A phenylalanine on a helix of the target, a bacterial anti-sigma factor antagonist, is the landmark of the site considered here. The binder is a nanobody, and each round tests substitutions in the parent, the best design so far. All structures and binding outcomes below come from computation, not measurement.

Target sequence: MKVELIDHDGVIVVSPSGEIDMYSSPELRKQLLSLIKKKTSPIIVALRDVSYIDSSGIATFVEALKRMMPYKGKLKITEIPESIMKIFNFSKLDKVFEMYETIDDAIKS

Starting nanobody: QVQLQESGGGLVQPGGSLRLSCAASGSSISNSIMGWYRQPPGKQREWVATIPPFDFDIYADSVKGRFAISRDNAKNTVYLQMNDLKPEDTAVYYCNAGVGGGDSWGQGTQVTVSS

Co-folded model of the target and the binder:
């Protein structure tokens, strides 16, 4: 699993690729916490290249959301493959996150 | 991988309370997204509550304020405290350890709310 940080028109996009599981999610967590420490907002996560996510991967996003609440930071998830979206929908955690089809839509919101 | 066993169901009068337990074995649930679902008679299974590994629980609107989901990682168990029960809460209640493609379900426990 690789995590890229991309500057898209002055907004930071976190772009993980591959599988997000209990072995790989610590690297994603490290990147998100670093941005949160700087009080970055919005943080956009693009899941286009994610092939799999488990409970530890989803828990990483829940932790980020909770840690951003004190500074009213915005976590936005975008470019979610249908297979990954089904996992969010099953647990109803899609009701918790701001989700957008494209990076541009997430930025405009 | 993980096996789930629900318990604590039964017959209760409207306005009563029950506490459901979901004991897990085979694997730790400490990093799992756990949930409660229910199947009313003659209807499809519907979502009730979700608890991720952090205490960030969410509820269906029909049970919000009356039900509380919790977990005890040391006992590898998830609970559903159900208060102010109504006849429409009558259902078989299922626990779920949800990970994509590898979802585990228990056998269910019957809750009947009737006068």
């Amino acid at each position: 699993m690789k995590v890229e940080l991309i500057d898209h028109d002055g907004v930071i996009v976190v772009s993980p690729s591959g599988e997000i599981d209990m072995y790989s999610s610590p690297e994603l967590r490290k990147q998100l916490l670093s941005l949160i420490k700087k009080k970055t907002s919005p943080i956009i996560v693009a899941l286009r290249d994610v092939s799999y996510i488990d409970s530890s991967g989803i828990a990483t996003f829940v932790e980020a959301l909770k840690r951003m609440m004190p500074y009213k930071g915005k976590l936005k998830i975008t470019e979610i493959p249908e297979s990954i979206m089904k996992i969010f929908n099953f647990s109803k955690l899609d009701k918790v996150f701001e989700m957008y089809e494209t990076i541009d839509d997430a930025i405009k919101s | 991988q993980v096996q789930l066993q629900e318990s604590g169901g039964g017959l209760v009068q409207p306005g009563g309370s029950l506490r459901l337990s979901c004991a897990a074995s085979g694997s730790s649930i400490s990093n799992s997204i756990m949930g409660w679902y229910r199947q009313p008679p003659g209807k499809q299974r519907e979502w009730v509550a979700t608890i991720p590994p952090f205490d960030f629980d969410i509820y269906a609107d029909s049970v919000k304020g009356r039900f509380a989901i919790s977990r005890d990682n040391a006992k590898n168990t998830v609970y559903l405290q159900m208060n102010d029960l109504k006849p429409e809460d009558t259902a078989v209640y299922y626990c779920n350890a949800g990970v994509g493609g590898g979802d585990s379900w228990g056998q269910g426990t019957q809750v009947t709310v009737s006068s």

Residues are numbered sequentially along each chain, not by an antibody scheme. The landmark, target Phe90, lies against binder Tyr37, Asn96, Asp103 and Trp105. The binder's CDR1 loop meets target Ser55, while CDR2 covers a helical surface that includes target Val62, Leu93 and Val96.

## Round 1: Phe56Tyr

Phe56 in CDR2 rests against target Val62, Leu65, Lys66, Met69 and Val96. Swapping in tyrosine is predicted to make the nanobody a weaker binder, so the parent stays. The variant cannot be placed reliably on the target, which leaves the cost of the added hydroxyl unexplained.

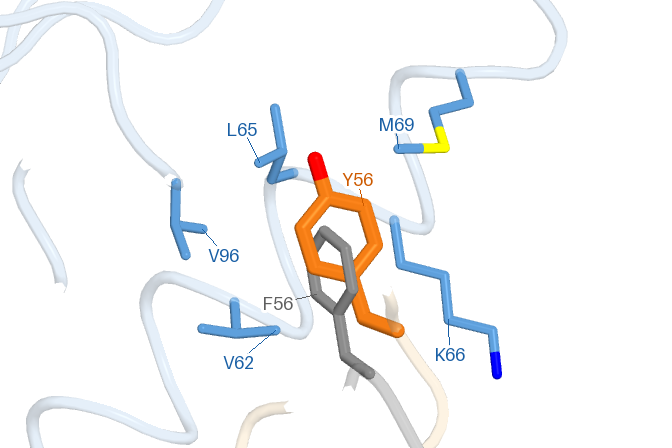
Phe56Tyr, with the old side chain in gray, the new in orange, and target Val62, Leu65, Lys66, Met69 and Val96 in blue. The close-ups each come from a single predicted structure, whose polar contacts are dashed; a bond that most other predictions lack is treated as absent in the text.

## Round 2: Gly101Met

Gly101 in CDR3 has no lasting contact with the target. In the presence of Gly101Met, predicted binding appears essentially unaffected, and the parent is kept. The methionine finds no steady partner either, while binder Asp103 loses contact with target Phe90.

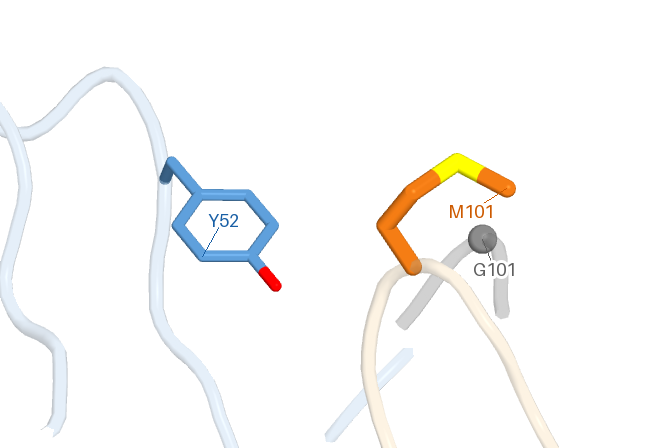
Gly101Met, shown with target Tyr52.

## Round 3: Pro52Leu

Pro52 in CDR2 touches target Val62. As a result of Pro52Leu, predicted affinity increases, and the variant becomes the parent. Leucine keeps target Val62 and also reaches Leu93 and Val96. Covering more of this hydrophobic patch probably outweighs a lost hydrogen bond from binder Thr50 to the backbone of target Ser91.

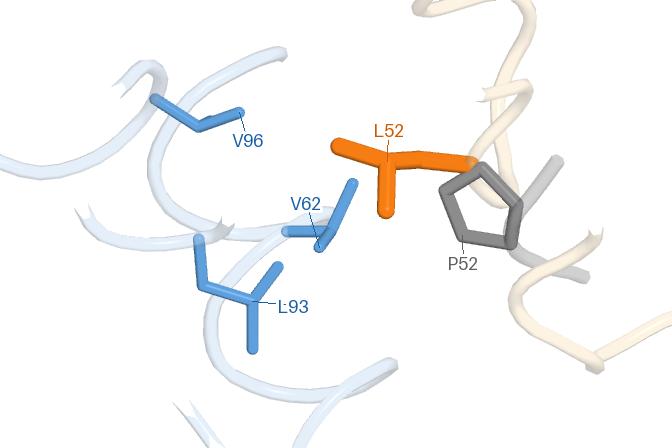
Pro52Leu with target Val62, Leu93 and Val96.

## Round 4: Pro53Ser and Phe56Tyr

In CDR2, Pro53 lies on target Ala59, and Phe56 on target Val62, Leu65, Lys66 and Met69. With serine and tyrosine in their places, modelled binding suffers greatly, and the parent stays. No dependable bound structure emerges, so contacts cannot apportion the loss.

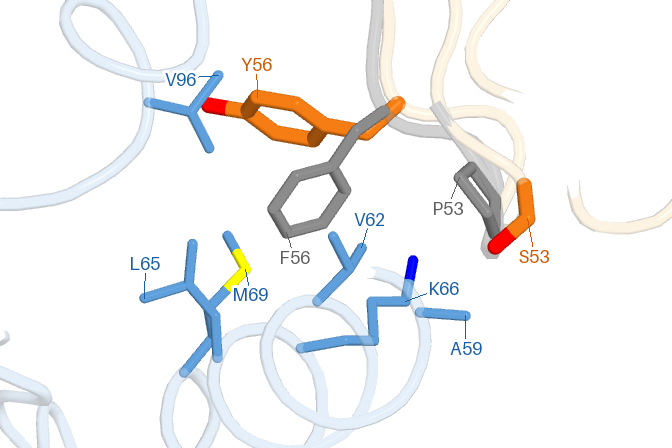
Pro53Ser and Phe56Tyr laid onto the parent's pose, with target residues including Ala59, Val62 and Lys66.

## Round 5: Thr50Gly and Phe56Asn

Thr50 in CDR2 only grazes target Ser91, while Phe56 lies along the target from Val62 to Met69. Swapping in glycine and asparagine is expected to leave a far weaker binder, and both are discarded. The binding geometry is uncertain. Trading a broad ring for a small amide plausibly sacrifices packing, though the glycine may also loosen the loop.

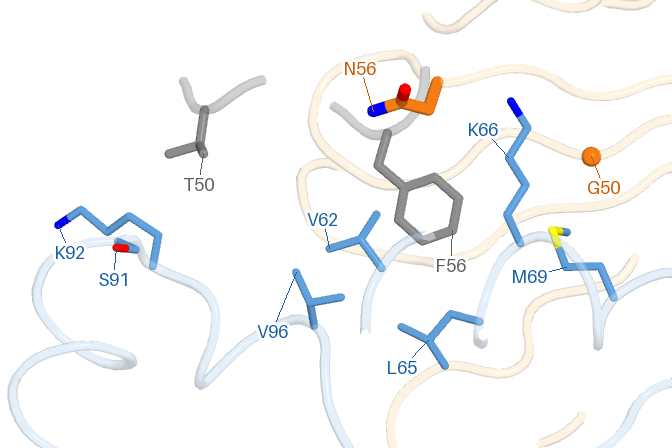
Thr50Gly and Phe56Asn with target residues including Val62, Met69 and Ser91.

## Round 6: Gly98Ile and Gly101Met

Neither of these CDR3 glycines touches the target consistently in the parent. In the presence of Gly98Ile and Gly101Met, computed binding appears enhanced, and both are carried forward. Ile98 meets target Phe90 and Ser91, and Met101 reaches target Tyr52 and Ile87, although binder Tyr37 loses its hydrogen bond to the target's Phe90 backbone.

The loop probably gains by burying new nonpolar surface. Because Gly101Met alone is neutral in an earlier parent, the benefit seems to involve Ile98, by itself or in partnership.

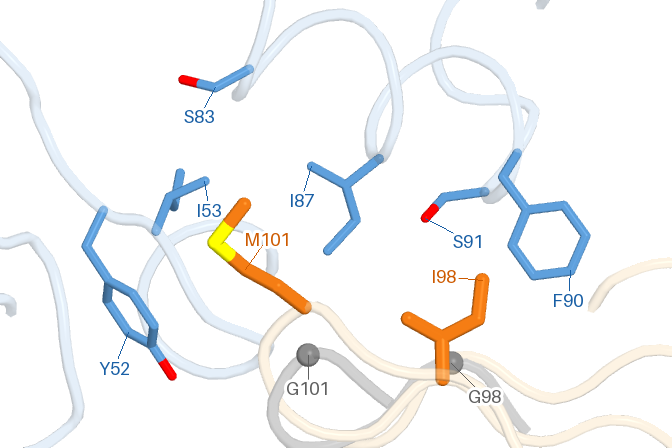
Gly98Ile and Gly101Met with target residues including Tyr52, Ile87, Phe90 and Ser91.

## Round 7: Phe56Tyr

Phe56 now contacts target Val62, Leu65, Met69 and Val96. After Phe56Tyr, predicted affinity holds, and the parent is retained. Tyrosine keeps these partners and adds target Lys66, while binder Asn96 and Trp105 lose target Phe90. The contrast with round 1 suggests that a substitution's effect depends on the surrounding design.

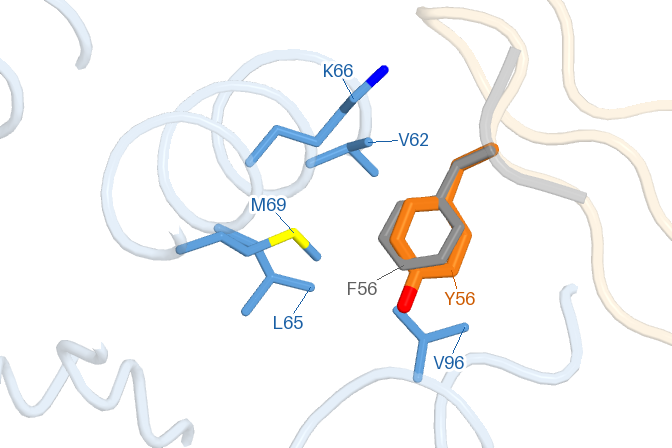
Phe56Tyr with target Val62, Leu65, Lys66, Met69 and Val96.

## Round 8: Thr50Ile, Leu52Gln, Ile98Glu and Asp103Asn

Thr50 brushes target Ser91 and Lys92, and Leu52 sits on target Val62 and Leu93. Ile98 and Asp103 share target Phe90, with Ile98 also on Ser91. With all four substitutions, predicted binding suffers badly, and none is kept.

Ile50 presses on target Ser91 and Lys92, and Asn103 retains Phe90. Gln52, however, trades its packing for a hydrogen bond to the target's Ser91 backbone, and Glu98 merely skims target Ser55. Polar groups at these two hydrophobic contacts are the likely cause, although neither is tested alone.

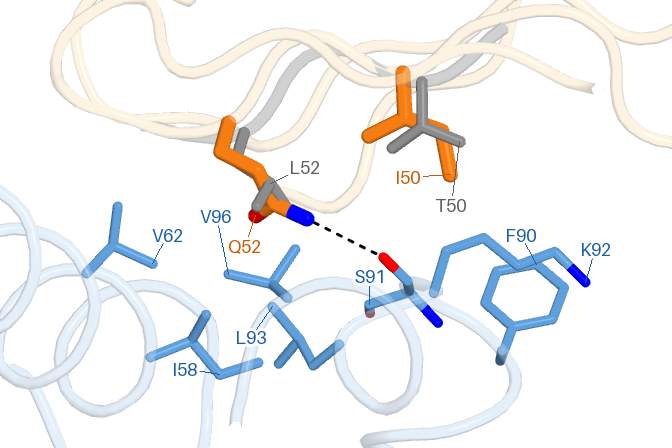
Leu52Gln and Thr50Ile with target residues including Val62, Ser91, Lys92 and Leu93.

## Round 9: Ile98Val

Ile98 lies against target Phe90 and Ser91. Swapping in valine is predicted to leave an about equally good binder, so isoleucine stays. Val98 contacts target Ile87 and Phe90, suggesting that a smaller branched hydrophobe can do similar work.

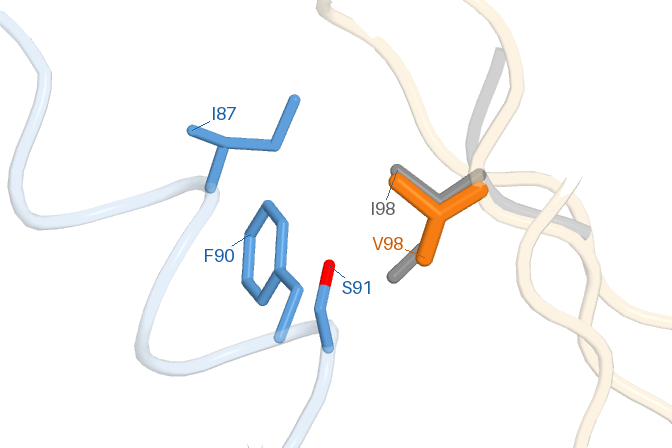
Ile98Val with target Ile87, Phe90 and Ser91.

## Round 10: Ile33Tyr and Ile58Tyr

Ile33 in CDR1 touches target Ile58 and Ser91, while the binder's own Ile58, in CDR2, touches target Val96. In the presence of both tyrosines, modelled binding appears greatly diminished, and the parent stands. No trustworthy complex is obtained. Crowding or a buried hydroxyl at either position could be responsible.

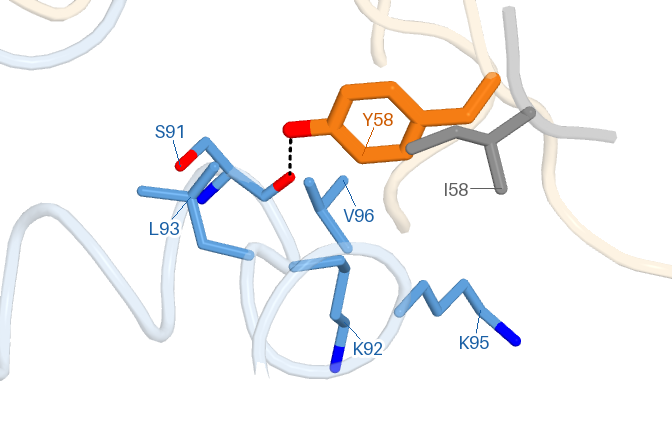
Binder Ile58Tyr with target Ser91, Lys92, Leu93, Lys95 and Val96.

## Round 11: Gly100Arg

Gly100 in CDR3 makes glancing contact with target Tyr52, Asp54, Ser55 and Ile87. As a result of Gly100Arg, predicted affinity decreases, and glycine is retained. Arginine forms no steady contact, even with the target's acidic Asp54, and the contacts offer no clear reason for the decline.

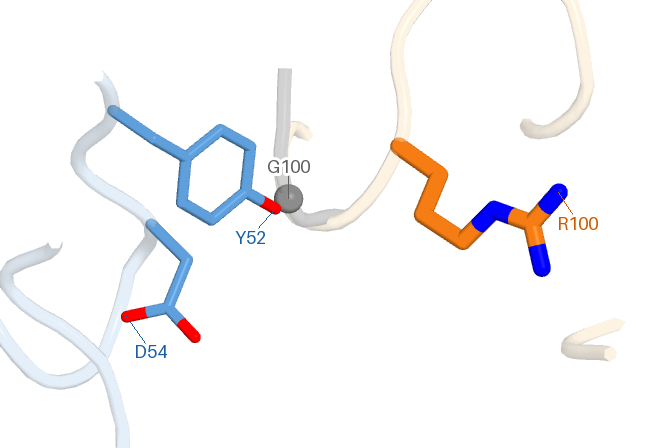
Gly100Arg with target Tyr52 and Asp54.

## Round 12: Ser32Ala, Met34Leu, Phe56Tyr and Asp103Leu

In CDR1, Ser32 grazes target Ser55 and Met34 has no steady partner. Phe56 contacts target Val62, Leu65, Met69 and Val96, and Asp103 contacts target Phe90. With these four substitutions, predicted binding improves, giving a new parent.

Tyr56 adds target Lys66, and binder Ile33 regains target Ser55, but Ala32, Leu34 and Leu103 make no lasting contacts. Since Phe56Tyr alone is neutral in the same parent, the others probably contribute, perhaps by shaping the loops.

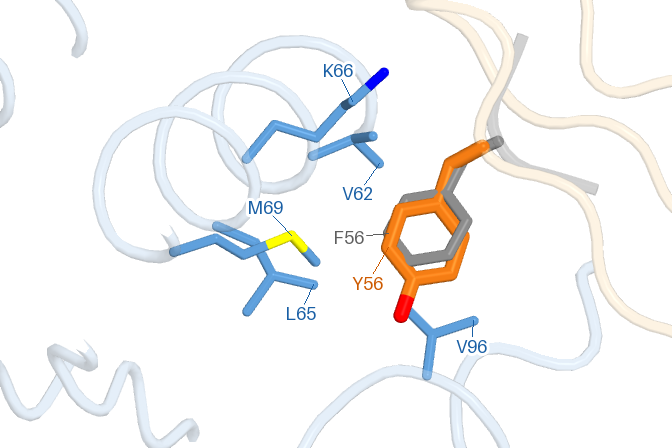
Phe56Tyr with target Val62, Leu65, Lys66, Met69 and Val96.

## Round 13: Leu52Ser and Ile98Gln

Leu52 covers target Val62, Leu93 and Val96, and Ile98 rests on target Phe90. Swapping in serine and glutamine is predicted to give a much weaker binder, so the parent stays. Of those contacts only Val96 is lost, and binder Tyr37 and Thr50 even regain hydrogen bonds to the target backbone. Contacts alone explain little here, but as in round 8, burying polar groups at these positions is probably costly.

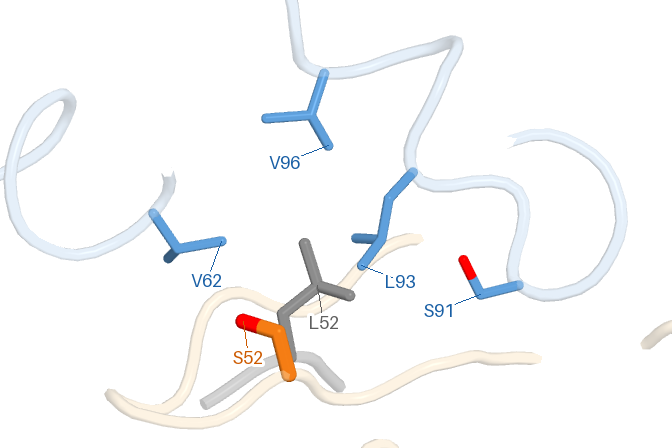
Leu52Ser with target Val62, Ser91, Leu93 and Val96.

## Round 14: Pro53Ser and Gly102Gln

Pro53 touches target Ala59, while Gly102 in CDR3 has no steady contact. In the presence of both substitutions, predicted binding appears enhanced, and the pair joins the parent.

Ser53 hydrogen-bonds to target Ser55 through both backbone and side chain, and the backbones of binder Asn31 and Ala32 engage the same residue. Gln102 finds no partner. Serine supplies a hydroxyl and a backbone NH that proline lacks, a plausible source of the gain. It is not tested alone, however, and round 4 suggests that any benefit depends on context.

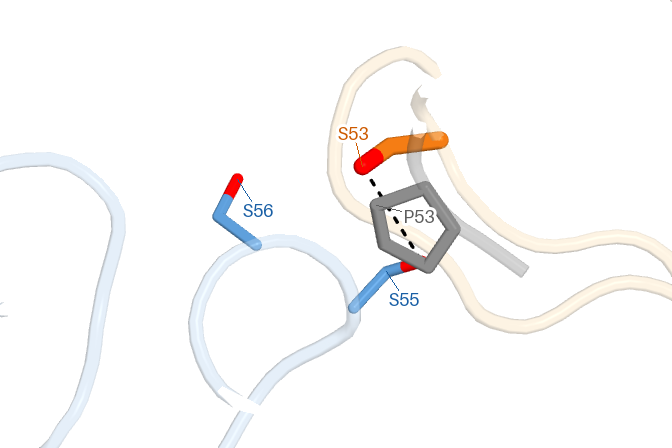
Pro53Ser with target Ser55 and Ser56, the old binder laid onto the new pose.

## Round 15: Ile58Phe

Binder Ile58 contacts target Lys92 and Val96. As a result of Ile58Phe, computed affinity increases, and the substitution is carried forward. The ring spans target Val62, Leu93 and Val96, and binder Leu52 also picks up Leu93. The larger nonpolar side chain probably fills this patch more completely.

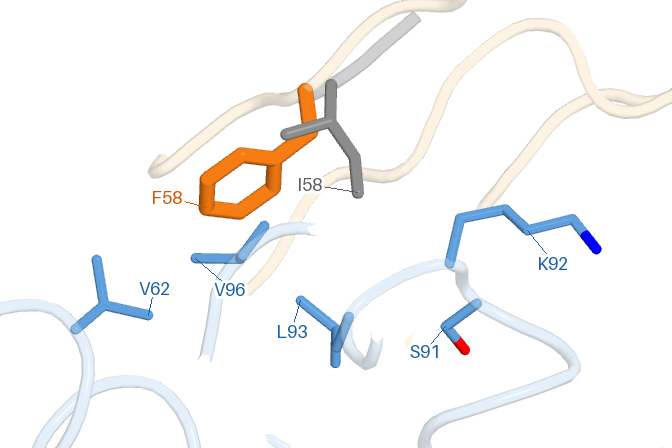
Binder Ile58Phe with target residues including Val62, Leu93 and Val96.

## Round 16: Ala32Gly, Leu52Ile, Asp55Gly and Gly100Lys

The Ala32 backbone hydrogen-bonds to target Ser55, and Leu52 touches target Ile58 and Leu93. Binder Asp55 has no steady contact, and Gly100 skims target Tyr52. With all four replaced, predicted binding is about unchanged, and the parent is kept.

Gly32 preserves the backbone bond, Ile52 lies on target Ile58 and Ala59, and Gly55 and Lys100 add no contacts. Keeping position 52 hydrophobic may explain the tolerance.

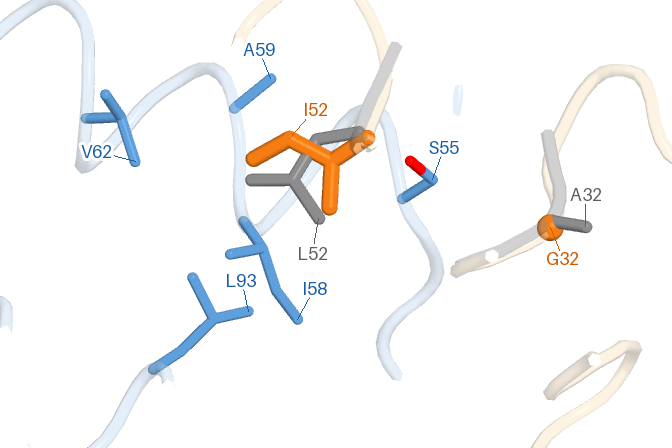
Leu52Ile and Ala32Gly with target Ser55, Ile58, Ala59, Val62 and Leu93.

## Round 17: Ala32Leu and Tyr56Arg

Ala32 bonds through its backbone to target Ser55, and Tyr56 lies across target Ala59, Val62, Glu63 and Lys66. Swapping in leucine and arginine is expected to leave a far weaker binder, and neither is adopted. Leu32 loses the hydrogen bond, while Arg56 packs against target Val62 alone and brings its positive charge near Lys66. Both the lost interactions and charge repulsion may contribute.

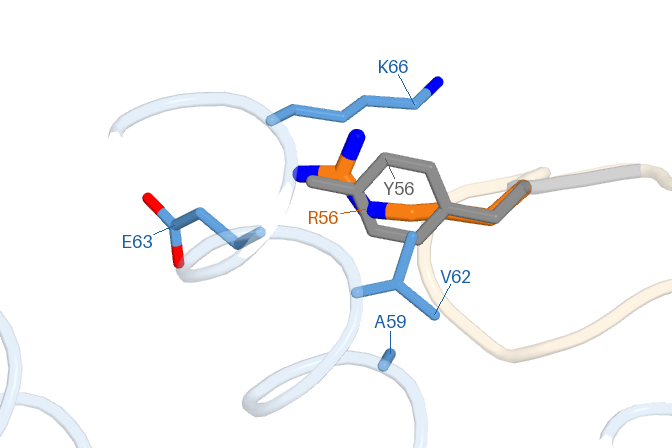
Tyr56Arg with target Ala59, Val62, Glu63 and Lys66.

## The resulting design

The best design is the parent established in round 15, which is predicted to bind far better than the starting nanobody. It carries Ser32Ala, Met34Leu, Pro52Leu, Pro53Ser, Phe56Tyr, Ile58Phe, Gly98Ile, Gly101Met, Gly102Gln and Asp103Leu, and its interface is modelled with confidence.

Final sequence: QVQLQESGGGLVQPGGSLRLSCAASGSSISNAILGWYRQPPGKQREWVATILSFDYDFYADSVKGRFAISRDNAKNTVYLQMNDLKPEDTAVYYCNAIVGMQLSWGQGTQVTVSS

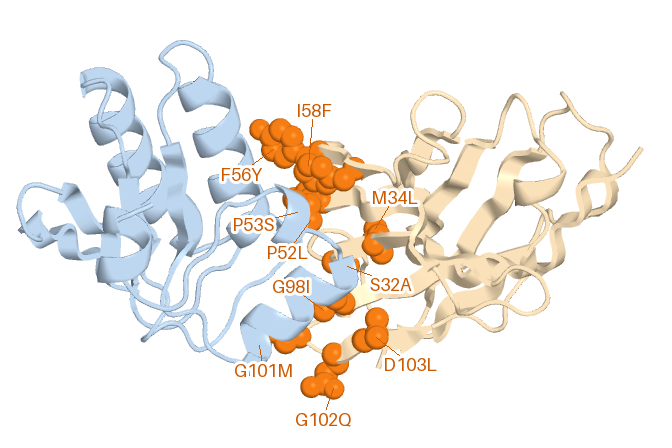
The final complex, with the target pale blue, the binder pale orange and the side chains that differ from the start as orange spheres.

## What this target wants

The predictions favor nonpolar cover over two target regions. Around target Ile58, Val62, Leu93 and Val96, they favor leucine or perhaps isoleucine at binder position 52 and phenylalanine at 58, with an aromatic ring alongside at 56. Around target Ile87 and Phe90, they favor isoleucine or valine at binder position 98, accompanied by Met101, while binder Tyr37, Asn96, Leu103 and Trp105 surround Phe90.

Target Ser55 and Ser56 instead suit hydrogen-bonding partners, supplied in the final model by binder Asn31, Ser53 and the backbone of a small residue at 32.

The predictions disfavor arginine at binder position 100. They also disfavor polar residues at 52 and 98, asparagine or arginine at 56, leucine at 32, and paired tyrosines at 33 and 58, although these warnings rest on combined substitutions.